Engineer: The target is an acylphosphatase from Limosilactobacillus: MGLQCLKIIVHGQVQGVGFRYGTLQIANRLTITGTVQNLSDGTVKIIAEGNHSSLEKFIHLIKTEPTPFARVADLQIEELPPYHYQLFMIK

The starting design is a 65-residue minibinder: GKSRLERLIEIADKYMTPEEKKRFIKKVVEEGGPNKDIDLEIALVEIYYALKGNPEALKEIEKLV

Modelled complex:
């Protein structure tokens, strides 16, 4: 089985700067499903589901600031059981 | 007070041609939705890429970030 699911907490200048939209564009390009949402502590939570190589590319692009105004300082990544998300959604 | 989205639309009015402005508004409306907080994020990304060759416009956009 090749399906992996990751929870990613993104720290930095990442809210109100186009980051959720940039993340959606990257996820759709890589056939990643899941969600992205702002949390009340100023971080962004991403649930990203896909194959290993697509998730590696996804993480790389997220770390390199997917919009011109976002600055990613750190990622915390945890593996989750696969859920079988149908699409990528902004929450 | 004017929202950040309203201010971004004013920047688009000031620096874009009528044709560019139509495309910008269409993208925000079509990719946004009835719930408005994502419209701001779409507008920020799209306006940056439309106006990144104009330093005065970029200065105004950066004040809203």
């Amino acid at each position: 089985m090749g399906l992996q699911c990751l929870k990613i907490i993104v720290h930095g200048q990442v809210q109100g700067v186009g980051f959720r939209y940039g993340t959606l564009q990257i996820a759709n390009r890589l056939t990643i499903t899941g969600t992205v949402q702002n949390l009340s502590d100023g971080t962004v939570k991403i649930i990203a589901e896909g194959n290993h190589s697509s998730l590696e590319k996804f993480i790389h692009l997220i770390k390199t600031e997917p919009t011109p105004f976002a600055r990613v300082a750190d990622l915390q990544i945890e593996e989750l059981p696969p859920y079988h998300y149908q699409l990528f959604m902004i929450k | 007070g004017k929202s950040r989205l309203e201010r971004l639309i004013e920047i688009a009015d000031k620096y874009m041609t009528p044709e560019e402005k139509k495309r910008f508004i269409k993208k925000v409306v079509e990719e946004g939705g009835p719930n408005k907080d994502i419209d701001l994020e779409i507008a920020l990304v799209e306006i940056y890429y439309a106006l990144k060759g104009n330093p005065e416009a970029l200065k105004e956009i950066e004040k809203l970030v």

How does it sit?

Analyst: Every structure and binding outcome here is computed rather than measured. The binder's third helix lies across the site. Its Glu41 hydrogen-bonds to the backbone of target Phe19, Arg20 and Tyr21, and both its Asp37 and Glu41 form salt bridges with target Arg20. Farther along, binder Leu44, Val45, Tyr48 and Tyr49 cover a patch that includes target Val17, Gly18, Pro68 and Phe69. Each step is compared with the best design so far, the reference.

Engineer: The first replacement is G1M, at a binder loop residue with no steady target contact. Which direction would binding move?

Analyst: Probably nowhere; it is predicted to stay about flat. Methionine finds no lasting contact either, and the starting design remains the reference.

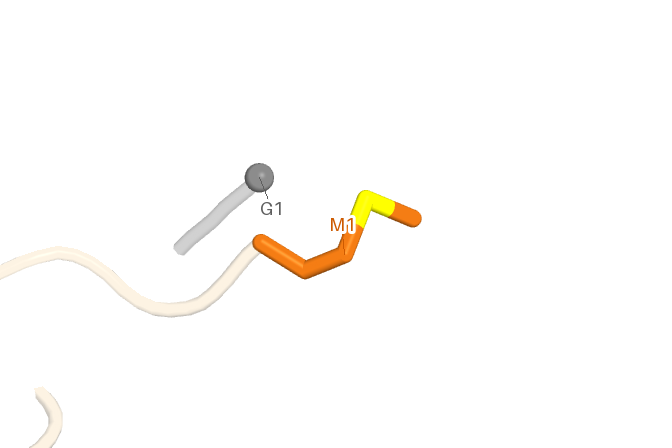
G1M, with the old residue gray and the new one orange; target residues, blue in close-ups, are too distant to appear here. Throughout, dashed lines are the polar contacts of just the one model drawn; the discussion ignores those that don't recur across predictions.

Engineer: Binder Glu41 bonds around target Arg20, Leu44 touches target Val17 and Phe69, Tyr48 touches target Pro68 and Phe69, and Glu62 grazes that same Phe69. How would E41D+L44M+Y48R+E62L change engagement?

Analyst: It greatly weakens predicted engagement. No reliable pose emerges, and the blame can't be assigned to any one replacement.

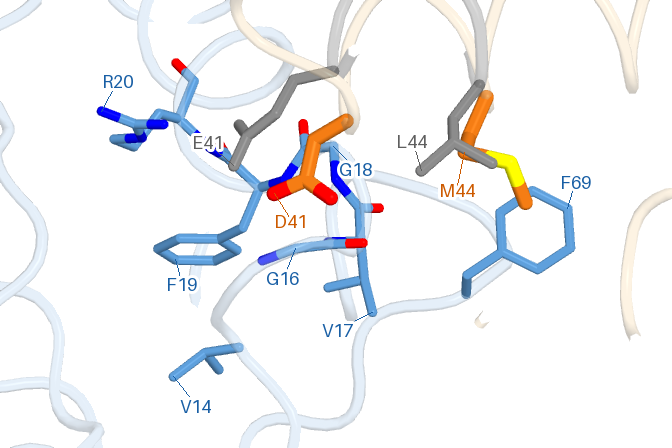
E41D+L44M laid onto the earlier pose, near target Val17, Arg20 and Phe69.

Engineer: Binder Val45 nestles against target Gly18, Tyr21 and Thr67. Does V45A do anything to binding at all?

Analyst: Yes, it sharply weakens predicted binding, and the binder's placement becomes uncertain. Alanine probably leaves a gap where valine's methyl groups fill the middle of the interface.

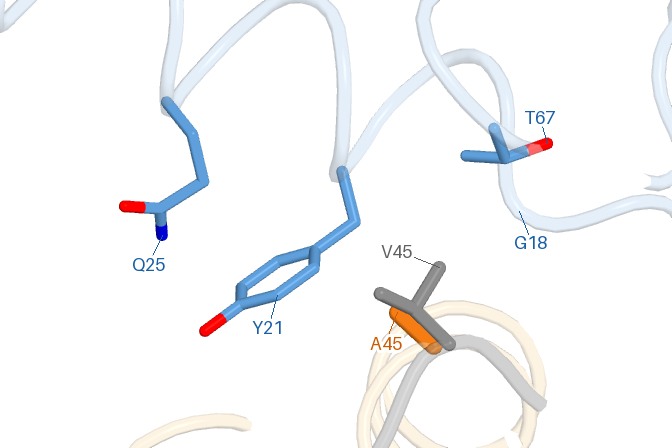
V45A among target Gly18, Tyr21, Gln25 and Thr67.

Engineer: E41Y+L44V+Y48F+I61L changes the binder's glutamate at target Arg20, along with Leu44, Tyr48 and Ile61, which surround target Phe69. With only those differences, would binding remain the same?

Analyst: No, it is predicted to fall steeply, with no dependable pose. Losing the carboxylate or reshaping the nonpolar patch could each matter, but this step doesn't separate them.

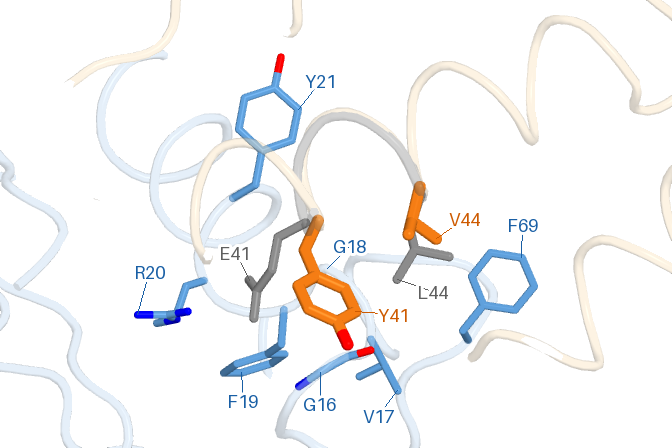
E41Y+L44V laid onto the earlier pose, near target Val17, Arg20, Tyr21 and Phe69.

Engineer: Binder Glu41 engages both the target backbone and the charge of target Arg20. Could E41Q alone boost affinity?

Analyst: No, predicted binding drops greatly, and no pose can be trusted. Glutamine is similar in size but neutral, with an amide in place of the carboxylate. That suggests the site needs a charged hydrogen-bond acceptor.

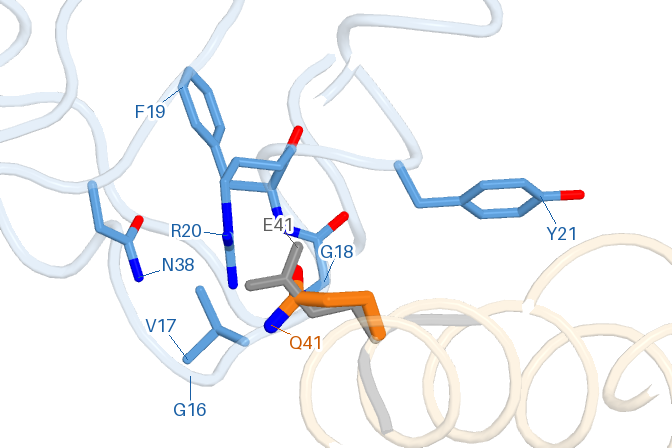
E41Q beside target Gly16 through Tyr21, and Asn38.

Engineer: Binder Ile42 rests against target Tyr21. If the reference acquires I42N, which way would binding move?

Analyst: Far downward, the predictions say. The binder has no convincing placement, perhaps because a polar amide is a poor partner for the tyrosine ring.

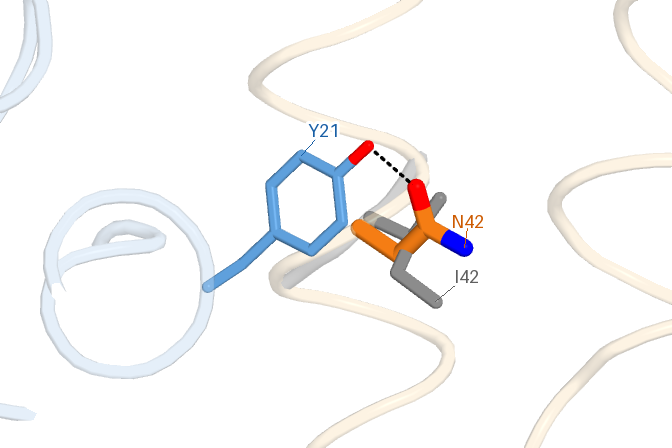
I42N next to target Tyr21.

Engineer: How would I42F, at that same contact with target Tyr21, change engagement?

Analyst: It severely weakens modelled engagement, again leaving the pose unresolved. Being nonpolar apparently isn't enough, and the ring may be too bulky for this space.

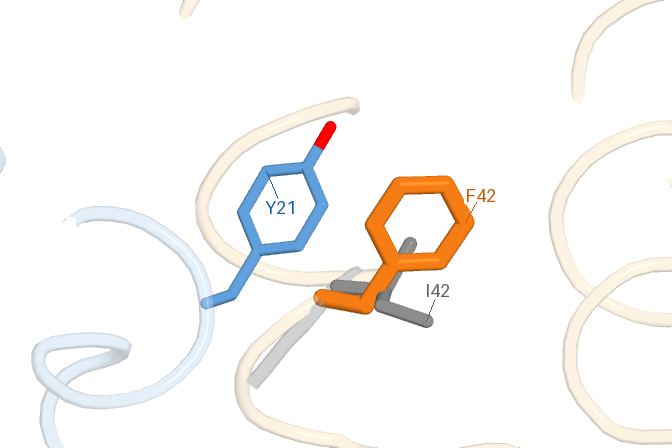
I42F next to target Tyr21.

Engineer: Back at binder Glu41, bonded to target Phe19 through Tyr21, does E41K do anything?

Analyst: Yes, it weakens predicted binding. The binder adopts a different pose, where Lys41 hydrogen-bonds to the backbone of target Glu65 and touches target Pro66. A positive charge is presumably unwelcome near target Arg20.

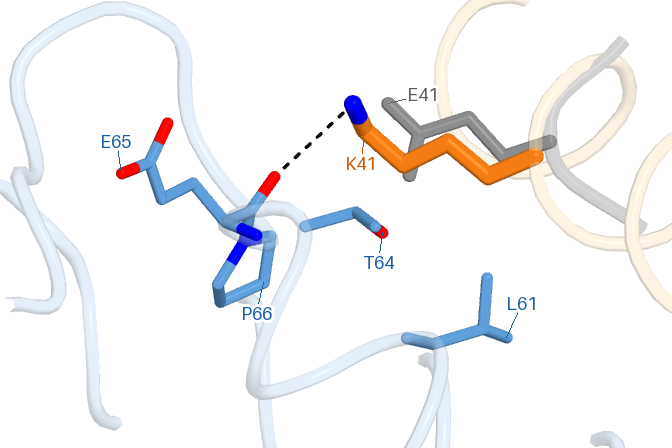
E41K with the old binder laid onto the new pose, near target Leu61, Thr64, Glu65 and Pro66.

Engineer: If I42T, replacing the isoleucine against target Tyr21, were the only difference, would binding remain the same?

Analyst: No, it is expected to decrease. Thr42 still touches target Tyr21, but binder Glu31 loses its hydrogen bond to that tyrosine. Threonine keeps isoleucine's branching while adding polarity, which may explain why it costs something, though less than asparagine or phenylalanine.

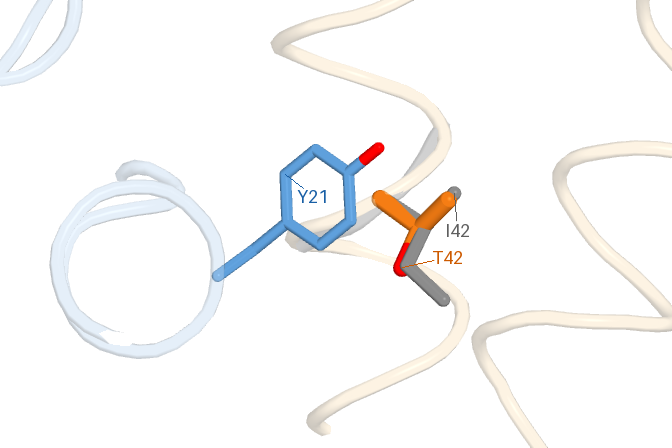
I42T next to target Tyr21.

Engineer: Binder Tyr48 lies against target Pro68 and Phe69. Could Y48L boost binding?

Analyst: No, computed binding is far poorer, with no reliable pose. Proline and phenylalanine both pair well with a flat aromatic face, which leucine probably can't imitate.

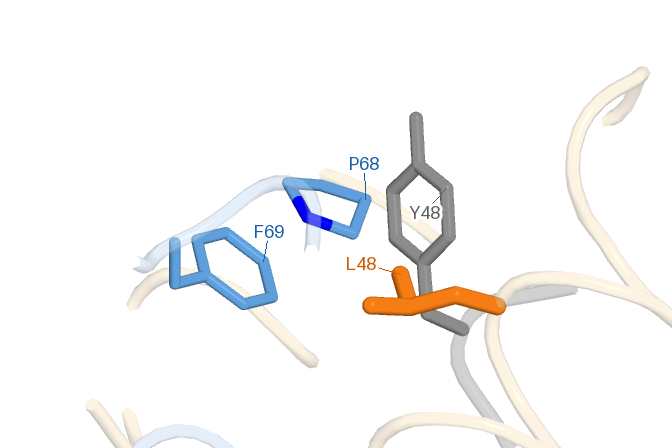
Y48L beside target Pro68 and Phe69.

Engineer: Suppose the reference acquires E41P, at the glutamate that grips target Arg20 and the nearby backbone. Where would binding go?

Analyst: Steeply downward in the prediction, and the placement is uncertain. Proline has no carboxylate for those bonds and may also distort the binder's third helix.

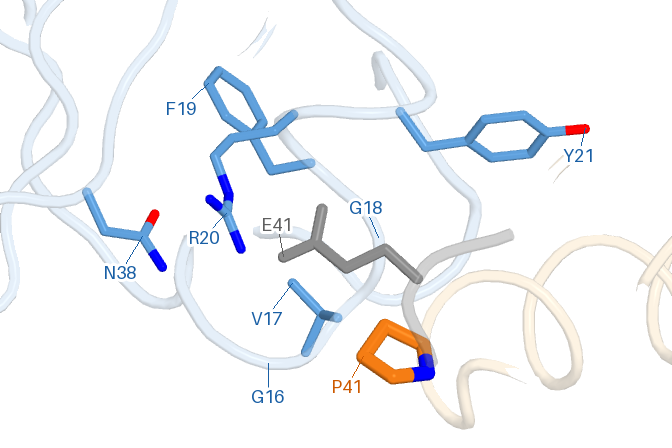
E41P beside target Gly16 through Tyr21, and Asn38.

Engineer: Binder Glu62, on the fourth helix, only brushes target Phe69. How would E62N change engagement?

Analyst: It leaves predicted engagement about unchanged. Asn62 brushes the same ring, so this contact seems peripheral. The starting design is still the reference.

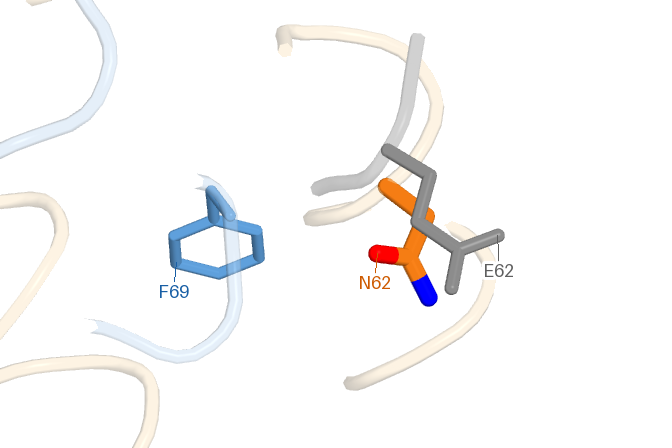
E62N near target Phe69.

Engineer: Binder Ile38 touches target Ile90, and binder Ile42 touches target Tyr21. Does I38F+I42V do anything?

Analyst: Yes, it strengthens predicted binding and becomes the reference. Phe38 spans target Arg20, Tyr21 and Ile90, and Val42 keeps its contact with that tyrosine, although binder Glu31 loses hold of it. The broader ring plausibly covers more surface while valine preserves a branched, nonpolar shape, but neither replacement is isolated.

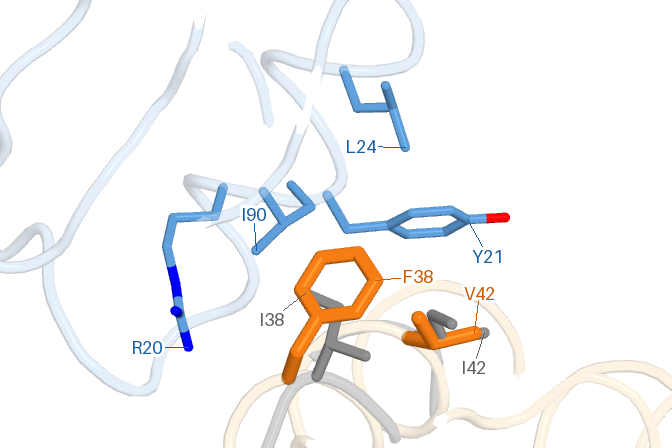
I38F+I42V among target Arg20, Tyr21, Leu24 and Ile90.

Engineer: Binder Ile9, in the first helix, has no steady target contact. With I9F as the only difference, would binding stay the same?

Analyst: No, it is predicted to increase, and I9F joins the reference. Phe9 makes no lasting target contact either, but binder Glu31 again rests against target Tyr21. An adjustment of the binder's helices is possible, though the contacts don't establish the cause.

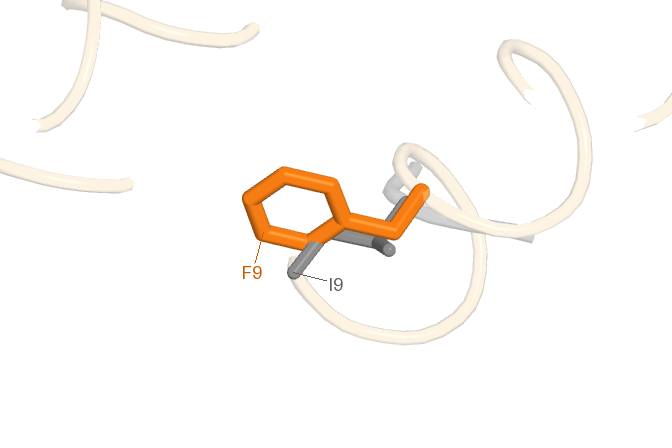
I9F, with no target residue near enough to show.

Engineer: Binder Glu41 still holds the target backbone and the salt bridge to target Arg20. Could E41S boost affinity?

Analyst: No, it greatly reduces expected binding. Ser41 touches target Gly18 and hydrogen-bonds to the backbone there and at Tyr21, while binder Asp37 gains a backbone hydrogen bond with target Arg20. These apparently can't replace glutamate's charge and reach.

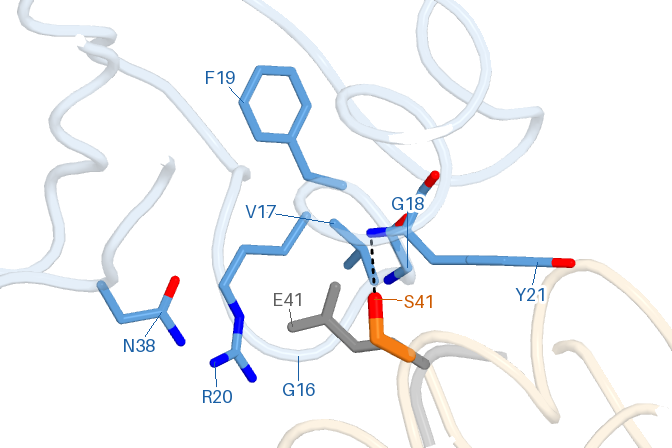
E41S beside target Gly16 through Tyr21, and Asn38.

Engineer: Binder Asp39 is on the third helix but has no steady target partner. Which direction would D39S move binding?

Analyst: Upward, by the prediction, so the reference takes it on. Ser39 has no steady partner either, and the contacts don't explain the gain.

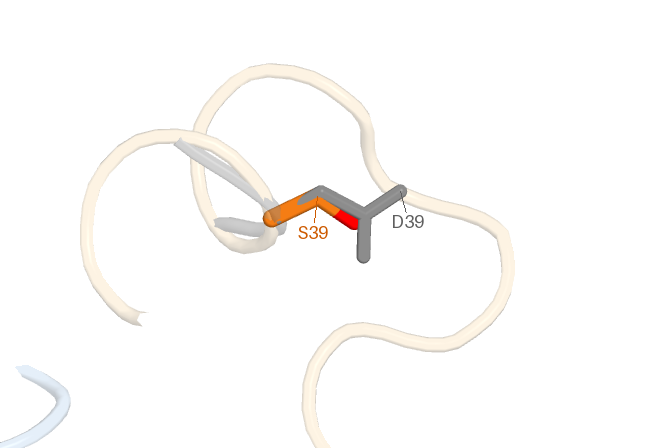
D39S, with no target residue near enough to show.

Engineer: Binder Gly1, Asn35 and Leu40 lack steady target contacts, while Glu46 touches and hydrogen-bonds to target Tyr21. How would G1M+N35S+L40F+E46V change engagement?

Analyst: It strengthens modelled engagement, and all four enter the reference. Met1 and Ser35 form no lasting contacts, Phe40 grazes target Gly16, and Val46 only brushes target Tyr21. Binder Glu31 regains its hydrogen bond to that tyrosine. Binder Glu41 adds hydrogen bonds to the backbone of target Gly16 and Gly18, giving up its packing against Arg20 but keeping the salt bridge. Better seating of that glutamate may be the reason, with the credit belonging to the group.

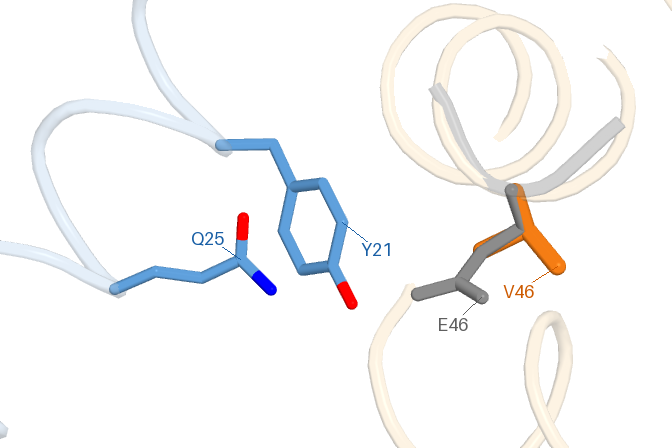
E46V near target Tyr21 and Gln25.

Engineer: Binder Ser35 has no steady partner, Phe38 spans target Arg20, Tyr21 and Ile90, Val42 meets target Tyr21, and Tyr49 meets target Pro68. Would binding remain the same with S35I+F38I+V42I+Y49K?

Analyst: No, a large decrease is predicted. Ile35 reaches target Ile90 and Ile42 keeps target Tyr21, but Ile38 loses that tyrosine. Lys49 leaves target Pro68 and just grazes target Gln25. Binder Glu41 also loses its hydrogen bonds to the backbone of target Gly16, Phe19 and Arg20, so the combined changes may unseat it. The reference stands.

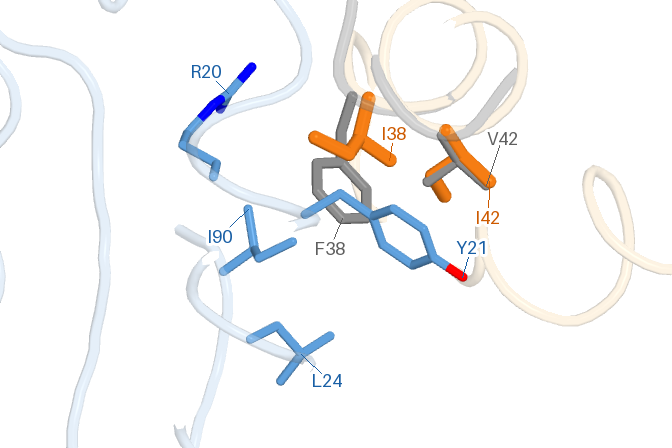
F38I+V42I among target Arg20, Tyr21, Leu24 and Ile90.

Engineer: Binder Asp37 forms a salt bridge with target Arg20, while binder Ile61 and Val65 touch target Phe69. Could D37W+V46F+I61S+V65M, which also changes the light contact with target Tyr21, boost binding?

Analyst: No, predicted binding is much weaker, without a trustworthy pose. Removing a salt bridge and putting a polar residue beside target Phe69 are both plausible causes, but neither is tested alone.

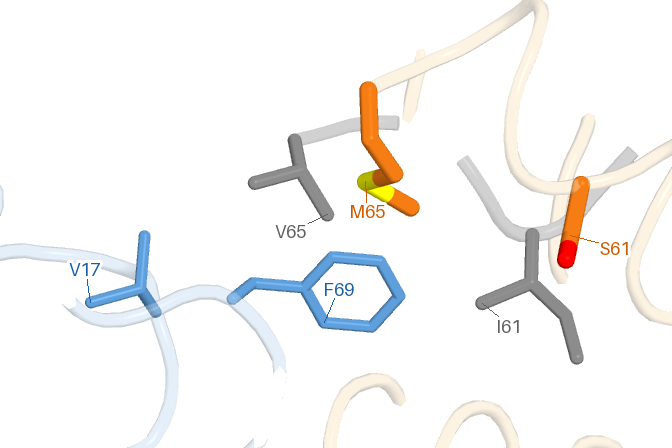
V65M+I61S laid onto the earlier pose, near target Val17 and Phe69.

Engineer: Which design comes out best overall?

Analyst: The one carrying G1M+I9F+N35S+I38F+D39S+L40F+I42V+E46V. It is predicted to bind far better than the start, with a confidently modelled interface.

Its sequence is: MKSRLERLFEIADKYMTPEEKKRFIKKVVEEGGPSKDFSFEVALVVIYYALKGNPEALKEIEKLV

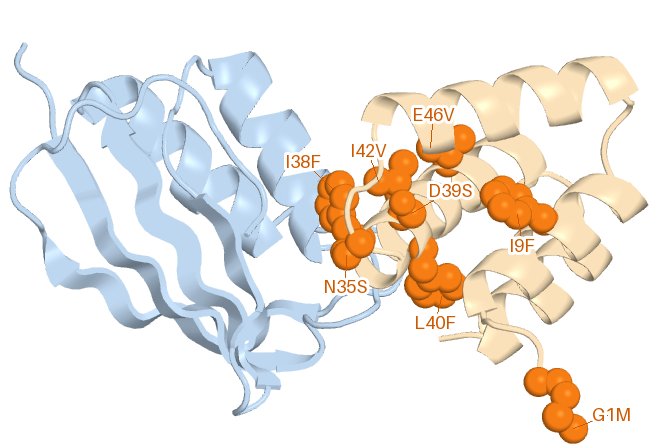
The final complex, with the target pale blue, the binder pale orange and side chains that differ from the start as orange spheres.

Engineer: What does this target want from a binder?

Analyst: The predictions favor a glutamate at binder position 41, bonding to the backbone between target Gly16 and Arg20 and pairing with that arginine, as binder Asp37 also does. Glutamine, serine, proline and lysine each do worse at 41.

Around target Tyr21, they favor compact, branched, nonpolar side chains: valine at binder position 45, and valine at 42 together with phenylalanine at 38. Avoid shrinking 45 to alanine or making 42 polar or aromatic.

At target Pro68 and Phe69, they favor the ring of binder Tyr48 over leucine. Binder Leu44, Tyr49, Ile61 and Val65 complete that largely nonpolar patch, though they are changed only in groups. Away from the interface, binder Phe9 and Ser39 also improve predicted binding, so positions without direct contacts deserve attention too.